# Side-chain swaps in a minibinder against a Bdellovibrio cyclic nucleotide binding protein

The target was a cyclic nucleotide binding protein from Bdellovibrio.

Target sequence: MFNSKASKGKKFIDQQVIKLADGEILFREGDLSREMYIVQKGAVEVFKRVDGQTMILSRIDRGSMVGEMSLLESLPRSASAQAVGETTLLMFDPGSFLLKIRRDPTFAFELMKQLSGRIRQTNEKLITLMAAEQFSKNALQEITESSL

Starting binder sequence: SRRRRDFDDELLAELLRELRRAIRERFGGNEDVVRPFEALVDLLERAFYEEFADDDDDDEAAEDWRAFLRAMLEWVRSAA

In silico complex, binder last:
């Protein structure tokens, strides 16, 4: 029995380990690479360049995944990722990802929970931005009406 | 040769179908949201068939998978 017995509980330690220095690039927007990563130490910052400006999209801390969409959906990297501080990651390519799920299906459950959480966070950010936009429109309307 | 494991594999397959249904019921108004979850379930299904494709005696493994899929299904149905 591979997944439920006598395992030392160190299954992530048996995966390929990637170490990055502060600011080192993990992957770039548009890359065709398919690996995903789990942060073991340090953090990863996800960003895009839009109109020559760097937009920080998210920060991925210890225990959280990054790059999963390219693995799951076989799409090019939608953003760039870089290390924040000295960073250690576990790497999963499509083959090792499937093998990990076979040996420990709770891995897939944790990924589903993180996906759900990211969807919730994105929705909350959108609602906040919409509320701020509505507030700015209301304030402008008050100024315009007062000046007339 | 056929064994009772074939019956247990059918129960696991049924749980995977129920999991897909639950995901669509919860997230089905937005295909961009549903798609990554469905990709993950597709990978679970591949892992399931590859784990149980052999004629090995894996009754404990099948029970572990069944318990895991039930937990995922309950979580999907109950998540706010």
């Amino acid at each position: 029995m591979f997944n439920s017995k006598a395992s030392k509980g160190k299954k992530f330690i048996d995966q390929q380990v990637i170490k990055l220095a502060d600011g080192e690039i993990l992957f770039r927007e548009g890359d065709l690479s398919r690996e995903m990563y789990i942060v073991q130490k340090g953090a990863v910052e996800v960003f895009k360049r839009v109109d020559g400006q760097t937009m920080i999209l998210s920060r991925i801390d210890r225990g959280s995944m990054v790059g999963e969409m390219s693995l799951l959906e076989s799409l090019p990297r939608s953003a760039s990722a870089q290390a924040v501080g000295e960073t250690t990651l576990l790497m999963f390519d499509p083959g090792s990802f499937l093998l990990k799920i076979r040996r420990d299906p709770t891995f897939a459950f944790e990924l589903m929970k993180q996906l759900s959480g990211r969807i919730r966070q994105t929705n909350e950010k959108l609602i906040t931005l919409m509320a701020a936009e509505q507030f700015s429109k209301n304030a402008l309307q008050e100024i315009t009406e007062s000046s007339l | 040769s056929r064994r009772r494991r074939d019956f247990d594999d059918e129960l696991l397959a049924e749980l995977l179908r129920e999991l897909r249904r639950a995901i669509r019921e919860r997230f089905g108004g937005n295909e961009d949201v549903v798609r990554p979850f469905e990709a993950l379930v597709d990978l679970l299904e591949r892992a399931f068939y590859e784990e149980f494709a052999d004629d090995d005696d894996d009754d404990e493994a099948a029970e572990d998978w069944r318990a895991f899929l039930r937990a995922m299904l309950e979580w999907v149905r109950s998540a706010a």

All structures and binding outcomes described here were computed, not measured.

## Trial 1: F37L

The predicted consequence of F37L was weakened binding. In the starting design, which remained the baseline, F37 on the binder's second helix lay against target M112, L115, S116 and I119. The leucine variant could not be placed reliably on the target. A smaller side chain may have covered this largely nonpolar patch less well than the aromatic ring.

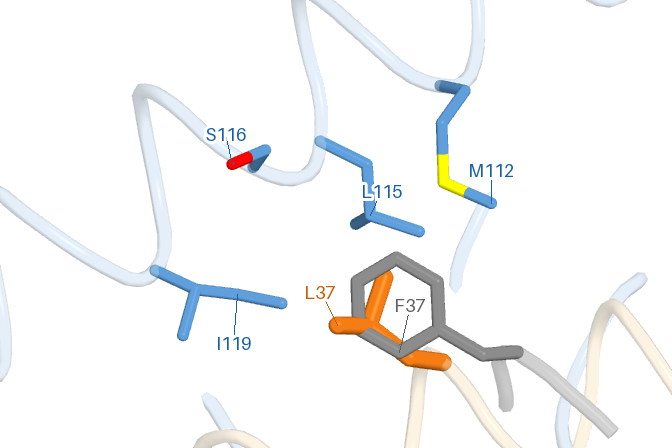
F37L beside target M112, L115, S116 and I119, with the old side chain in gray, the new one in orange and target residues in blue. Here and below, any dashes link polar atoms that lie close in one sampled model; the discussion ignores those that don't recur across predictions.

## Trial 2: E60F and M72Y

Introduced into the baseline, E60F and M72Y produced a loss in predicted binding. On the binder's third helix, E60 had formed a salt bridge with target K5, and M72 had rested against target F109 and M112. The variant's position was uncertain. Losing the charge pair or replacing flexible methionine with a bulky ring could each have contributed.

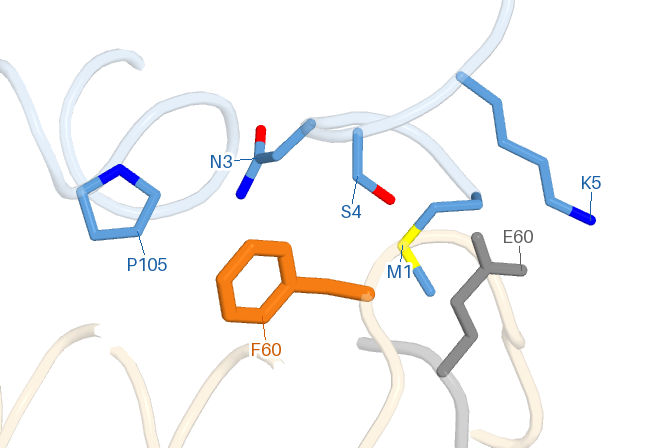
E60F with target M1, N3, S4, K5 and P105, the variant overlaid on the earlier design's pose.

## Trial 3: A71Q

The A71Q mutant was classified as affinity-neutral in the prediction and was not kept. Alanine and glutamine both only grazed target F109, suggesting that the longer polar side chain found little to do at the edge of the interface. Binder L40 lost its contact with target L72 at no evident net cost.

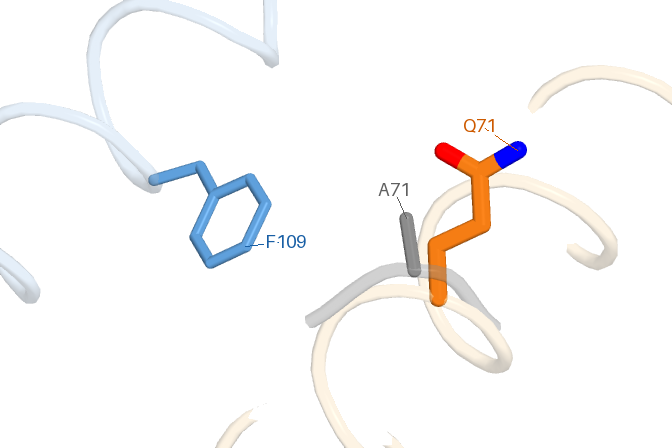
A71Q beside target F109.

## Trial 4: L40I

Swapping in L40I left the design a stronger predicted binder, and it became the baseline. At this second-helix position, both isomers nestled against target L72, A108, L111 and M112. Isoleucine branches closer to the backbone and may have fitted that hydrophobic surface better. A backbone hydrogen bond also appeared from binder A80 to target R120.

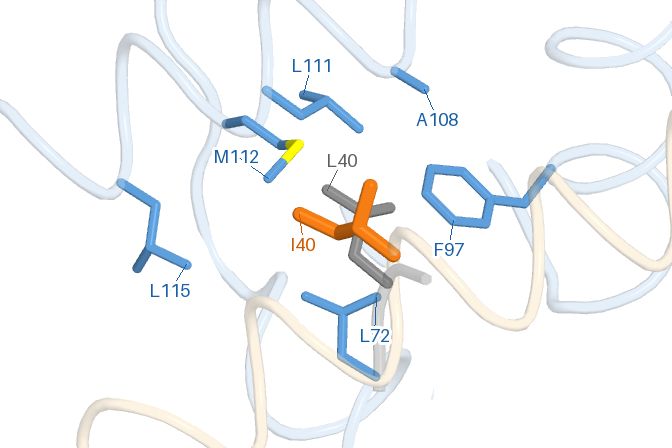
L40I among target L72, F97, A108, L111, M112 and L115.

## Trial 5: R46H and F27Q

The modelled consequence of R46H with F27Q was weaker binding. Histidine preserved the arginine's contact with target L98, whereas glutamine gave up the phenylalanine's faint contact with target S116. The hydrogen bond between binder A80 and target R120 also disappeared. Neither swap was tested alone, so the loss could not be apportioned.

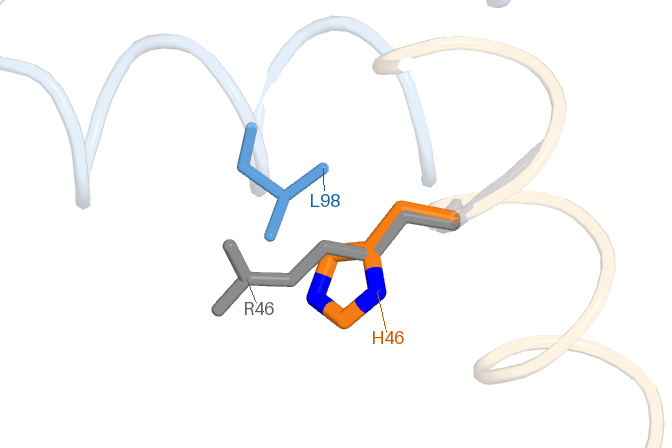
R46H next to target L98.

## Trial 6: P36A

Placed in the baseline, P36A produced a loss in computed binding. Binder P36 had touched target M69 and L115, but alanine reached only M69, and the neighbouring binder F37 lost contact with target I119. The proline ring probably supplied useful nonpolar surface and may also have helped position its neighbour.

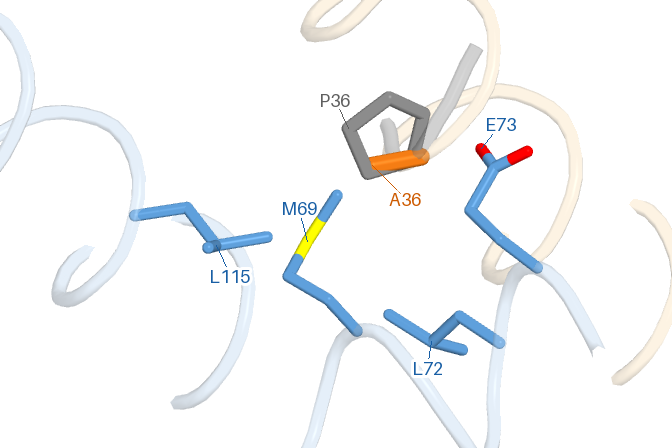
P36A with target M69, L72, E73 and L115.

## Trial 7: F37K

The F37K mutant was predicted to be strongly affinity-reducing. No dependable arrangement of the complex emerged once the ring facing target M112, L115, S116 and I119 was gone. The loss exceeded that seen with leucine, consistent with the added cost of burying a charge against mostly hydrophobic residues.

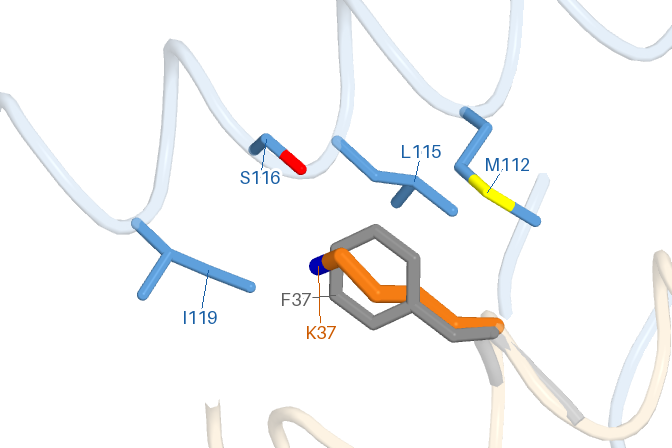
F37K facing target M112, L115, S116 and I119.

## Trial 8: F48Y and D54E

Swapping in F48Y and D54E made the design a stronger binder in the model, and both joined L40I in the baseline. Neither position, on the binder's second helix and the following loop, touched the target consistently before or after. Elsewhere, binder W65 regained a contact with target I101, while binder A80 lost its hydrogen bond to target R120. These shifts did not clearly explain the gain.

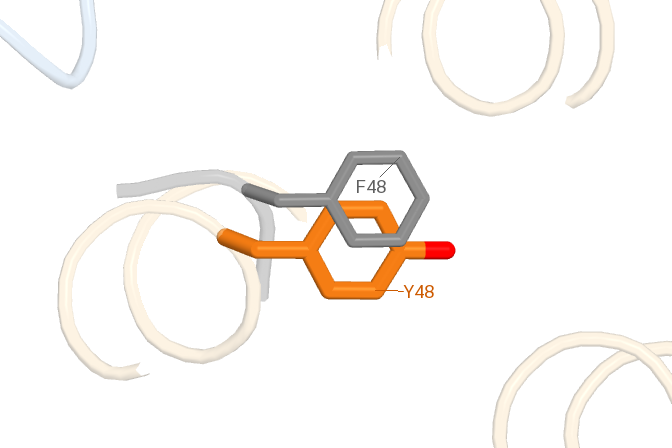
F48Y, with no target residue near enough to be drawn.

## Trial 9: A39W and E50Y

The predicted consequence of A39W and E50Y was greatly weakened binding. Binder A39 had sat against target L72, and binder E50 against target R102, but the variant could not be positioned with confidence. Tryptophan may have been too large for the alanine's space, and tyrosine removed a negative charge beside the arginine. Their effects were not separated.

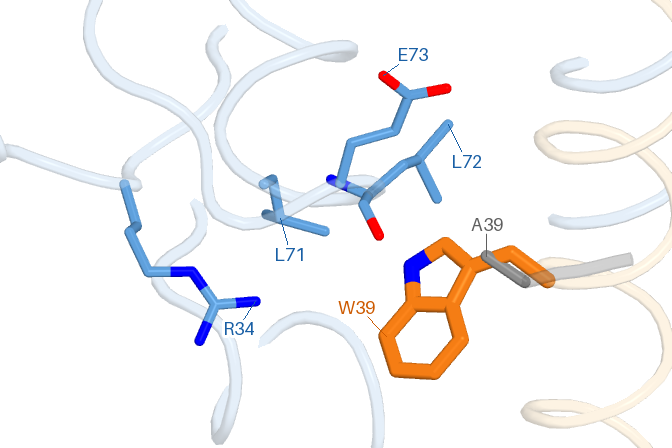
A39W with target R34, L71, L72 and E73.

## Trial 10: E50G

Introduced into the baseline, E50G produced a large loss in predicted binding. Glycine gave up the contact with target R102, and binder E51 lost its salt bridge to the same arginine. A new backbone hydrogen bond from binder A47 to target R102 did not compensate. Glycine's flexibility may also have loosened the second helix.

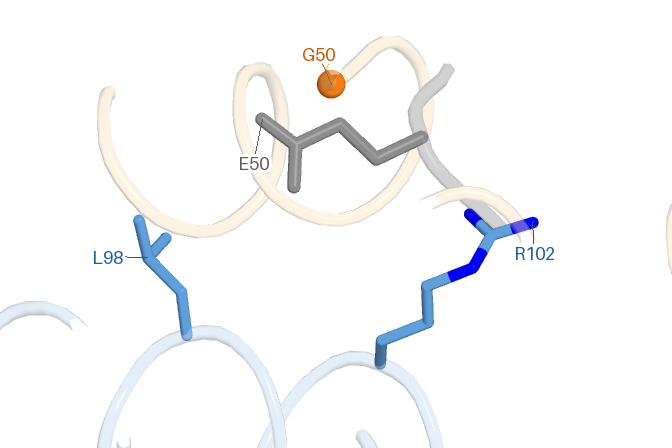
E50G near target L98 and R102.

## Trial 11: I40L

The I40L mutant, a return to the starting residue, was classified as strongly affinity-reducing in the prediction. Leucine still met target L72, L111 and M112, but exchanged target A108 for F97. Together with trial 4, this suggested that side-chain shape mattered here, since the two residues are alike in size and hydrophobicity.

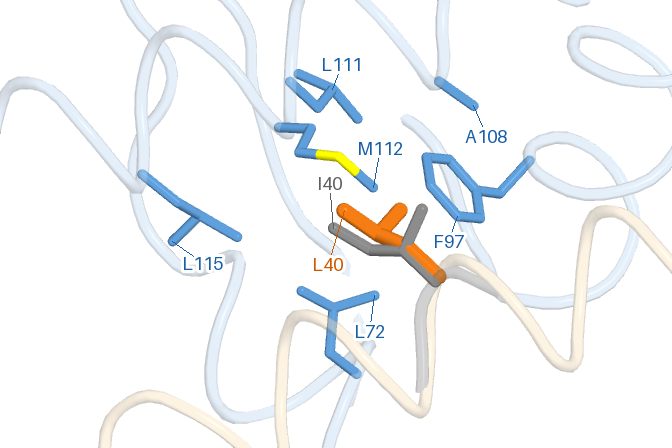
I40L among target L72, F97, A108, L111, M112 and L115.

## Trial 12: F37L and E51I

Swapping in F37L and E51I left a far weaker predicted binder, with no reliable placement on the target. Binder E51 had formed salt bridges with target K10 and R102, which isoleucine cannot make. That loss plausibly compounded the removal of the ring from the patch around target L115, already unfavorable in trial 1.

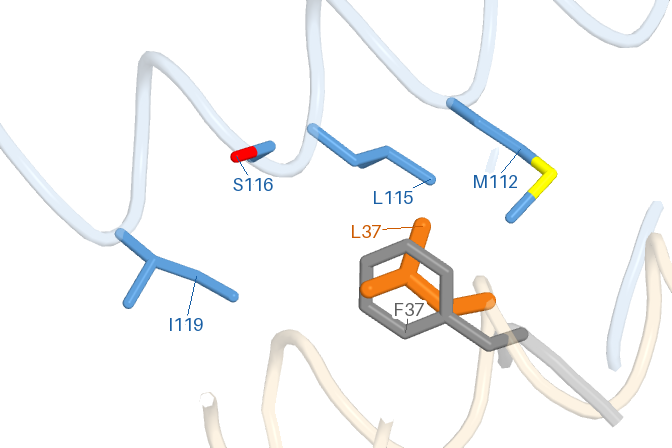
F37L against target M112, L115, S116 and I119.

## Trial 13: E50P

The computed consequence of E50P was much weaker binding. Like glycine, proline failed to maintain the glutamate's contact with target R102. Both replacements also tend to destabilize helices, so the penalty could have reflected the missing contact, a disturbed binder backbone or both.

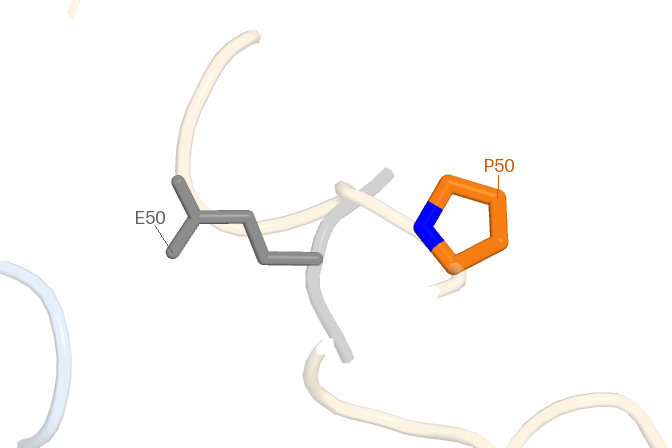
E50P, with the old binder overlaid on the new pose and no target residue close enough to show.

## Trial 14: R46V and W65L

Added to the baseline, R46V and W65L produced a large loss in modelled binding. Binder R46 had leaned on target L98, while binder W65 had covered target I101, R102 and P105. The variant's binding geometry was unresolved. Both replacements were smaller and may have fallen short of those partners, though neither was examined alone.

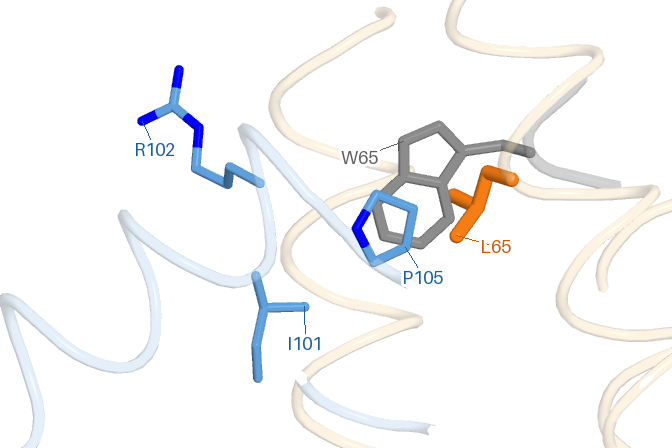
W65L with target I101, R102 and P105, the variant superimposed on the earlier design's pose.

## Trial 15: L44S and A47L

The mutant carrying L44S and A47L was predicted to be strongly affinity-reducing, and its placement was uncertain. Binder L44 had contacted target A108, and binder A47 had fitted against target I101 and R102. Serine may have left a polar gap in the hydrophobic face, while leucine may have crowded a site suited to alanine.

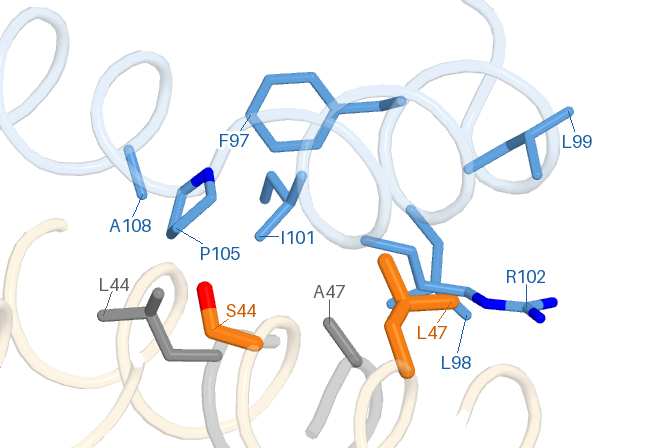
A47L and L44S with target residues including I101, R102 and A108, the variant overlaid on the earlier design's pose.

## Trial 16: L44V

Swapping in L44V left the design a weaker predicted binder. Leucine had rested on target A108, whereas valine only brushed target I101 and A108. A new contact between binder I23 and target M112 did not offset the change. The shorter side chain probably lacked the reach this site favored.

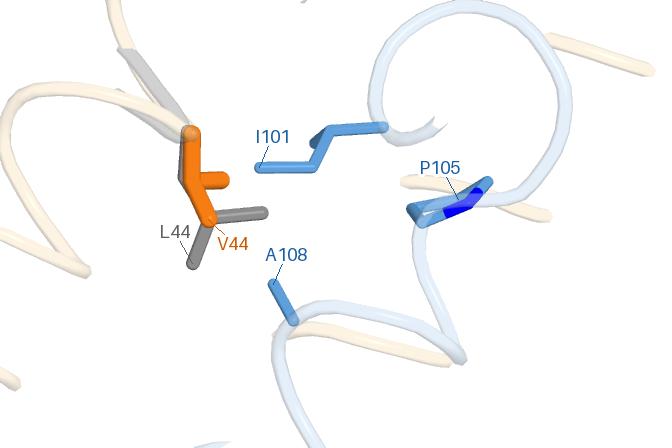
L44V near target I101, P105 and A108.

## Trial 17: E51D

The predicted consequence of E51D was sharply weakened binding. Aspartate kept the charge but lost the salt bridges to target K10 and R102, probably because it is one methylene shorter. Binder I40 and F52 gained contacts with target L115 and R102, respectively, while binder F37 parted from target I119. Charge alone appeared insufficient at this position.

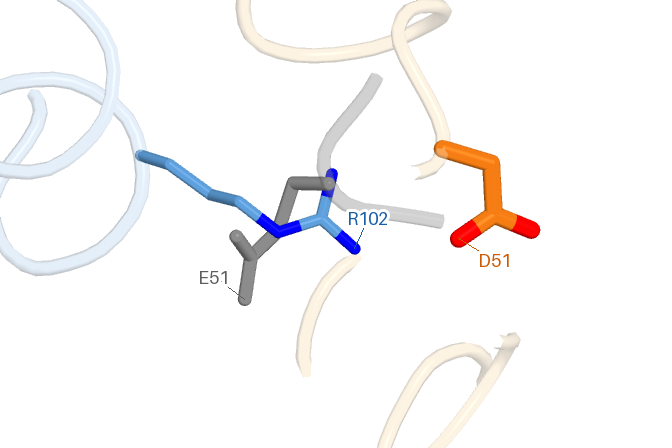
E51D beside target R102, the old binder overlaid on the new pose.

## Trial 18: E51D and W65Q

Introduced together into the baseline, E51D and W65Q produced a large loss in predicted binding. Aspartate again failed to bridge to target K10 and R102, and glutamine kept none of the tryptophan's contacts with target I101, R102 and P105. Binder E50 also separated from target R102. Because E51D alone had been very costly, the share due to W65Q was unclear.

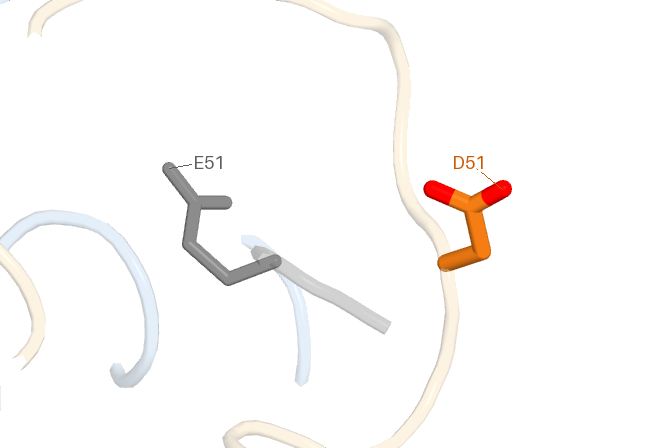
E51D, with the old binder superimposed on the new pose and no target residue within drawing distance.

## Trial 19: F68L

The F68L mutant was classified as strongly affinity-enhancing in the prediction and became the baseline. On the binder's third helix, leucine met target P105, T106 and F109, just as phenylalanine had. The unchanged partners did not explain the gain, although the smaller side chain may have let the surfaces settle together more comfortably.

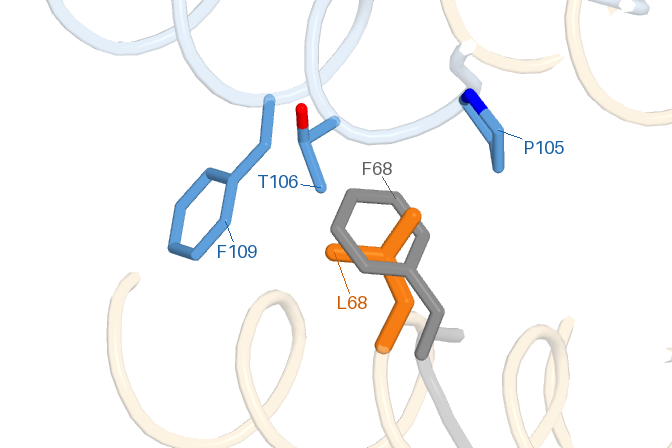
F68L against target P105, T106 and F109.

## The resulting design and the target's preferences

The best design carried L40I, F48Y, D54E and F68L. It was predicted to bind far better than the start, with a confidently modelled interface.

Final binder sequence: SRRRRDFDDELLAELLRELRRAIRERFGGNEDVVRPFEAIVDLLERAYYEEFAEDDDDDEAAEDWRALLRAMLEWVRSAA

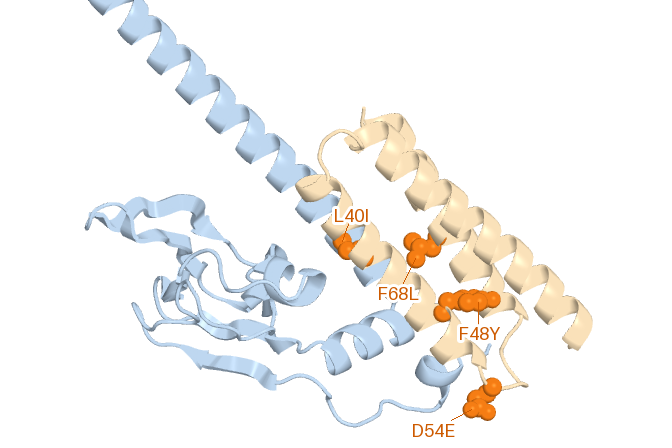
The whole final complex, with the target in pale blue, the binder in pale orange and side chains that differ from the start as orange spheres.

The predictions favored a hydrophobic face, formed by the binder's second and third helices, laid mainly across the target's helical surface from F97 to I119. On the second helix, they preferred proline at 36, phenylalanine at 37, isoleucine over leucine at 40 and leucine over valine at 44. On the third, leucine outperformed phenylalanine at 68. Binder W65, M72 and W75 extended this face, and A39 and A47 sat close against the target, but these were changed only in pairs or not at all, so their requirements remained less certain.

Beside that face, the predictions favored glutamates at binder positions 50 and 51, the first lying against target R102 and the second long enough to form a salt bridge with it. They argued against a smaller or positively charged residue at binder position 37, helix-breaking residues at 50, a shorter acid at 51 and, more tentatively, added bulk at 39 or 47.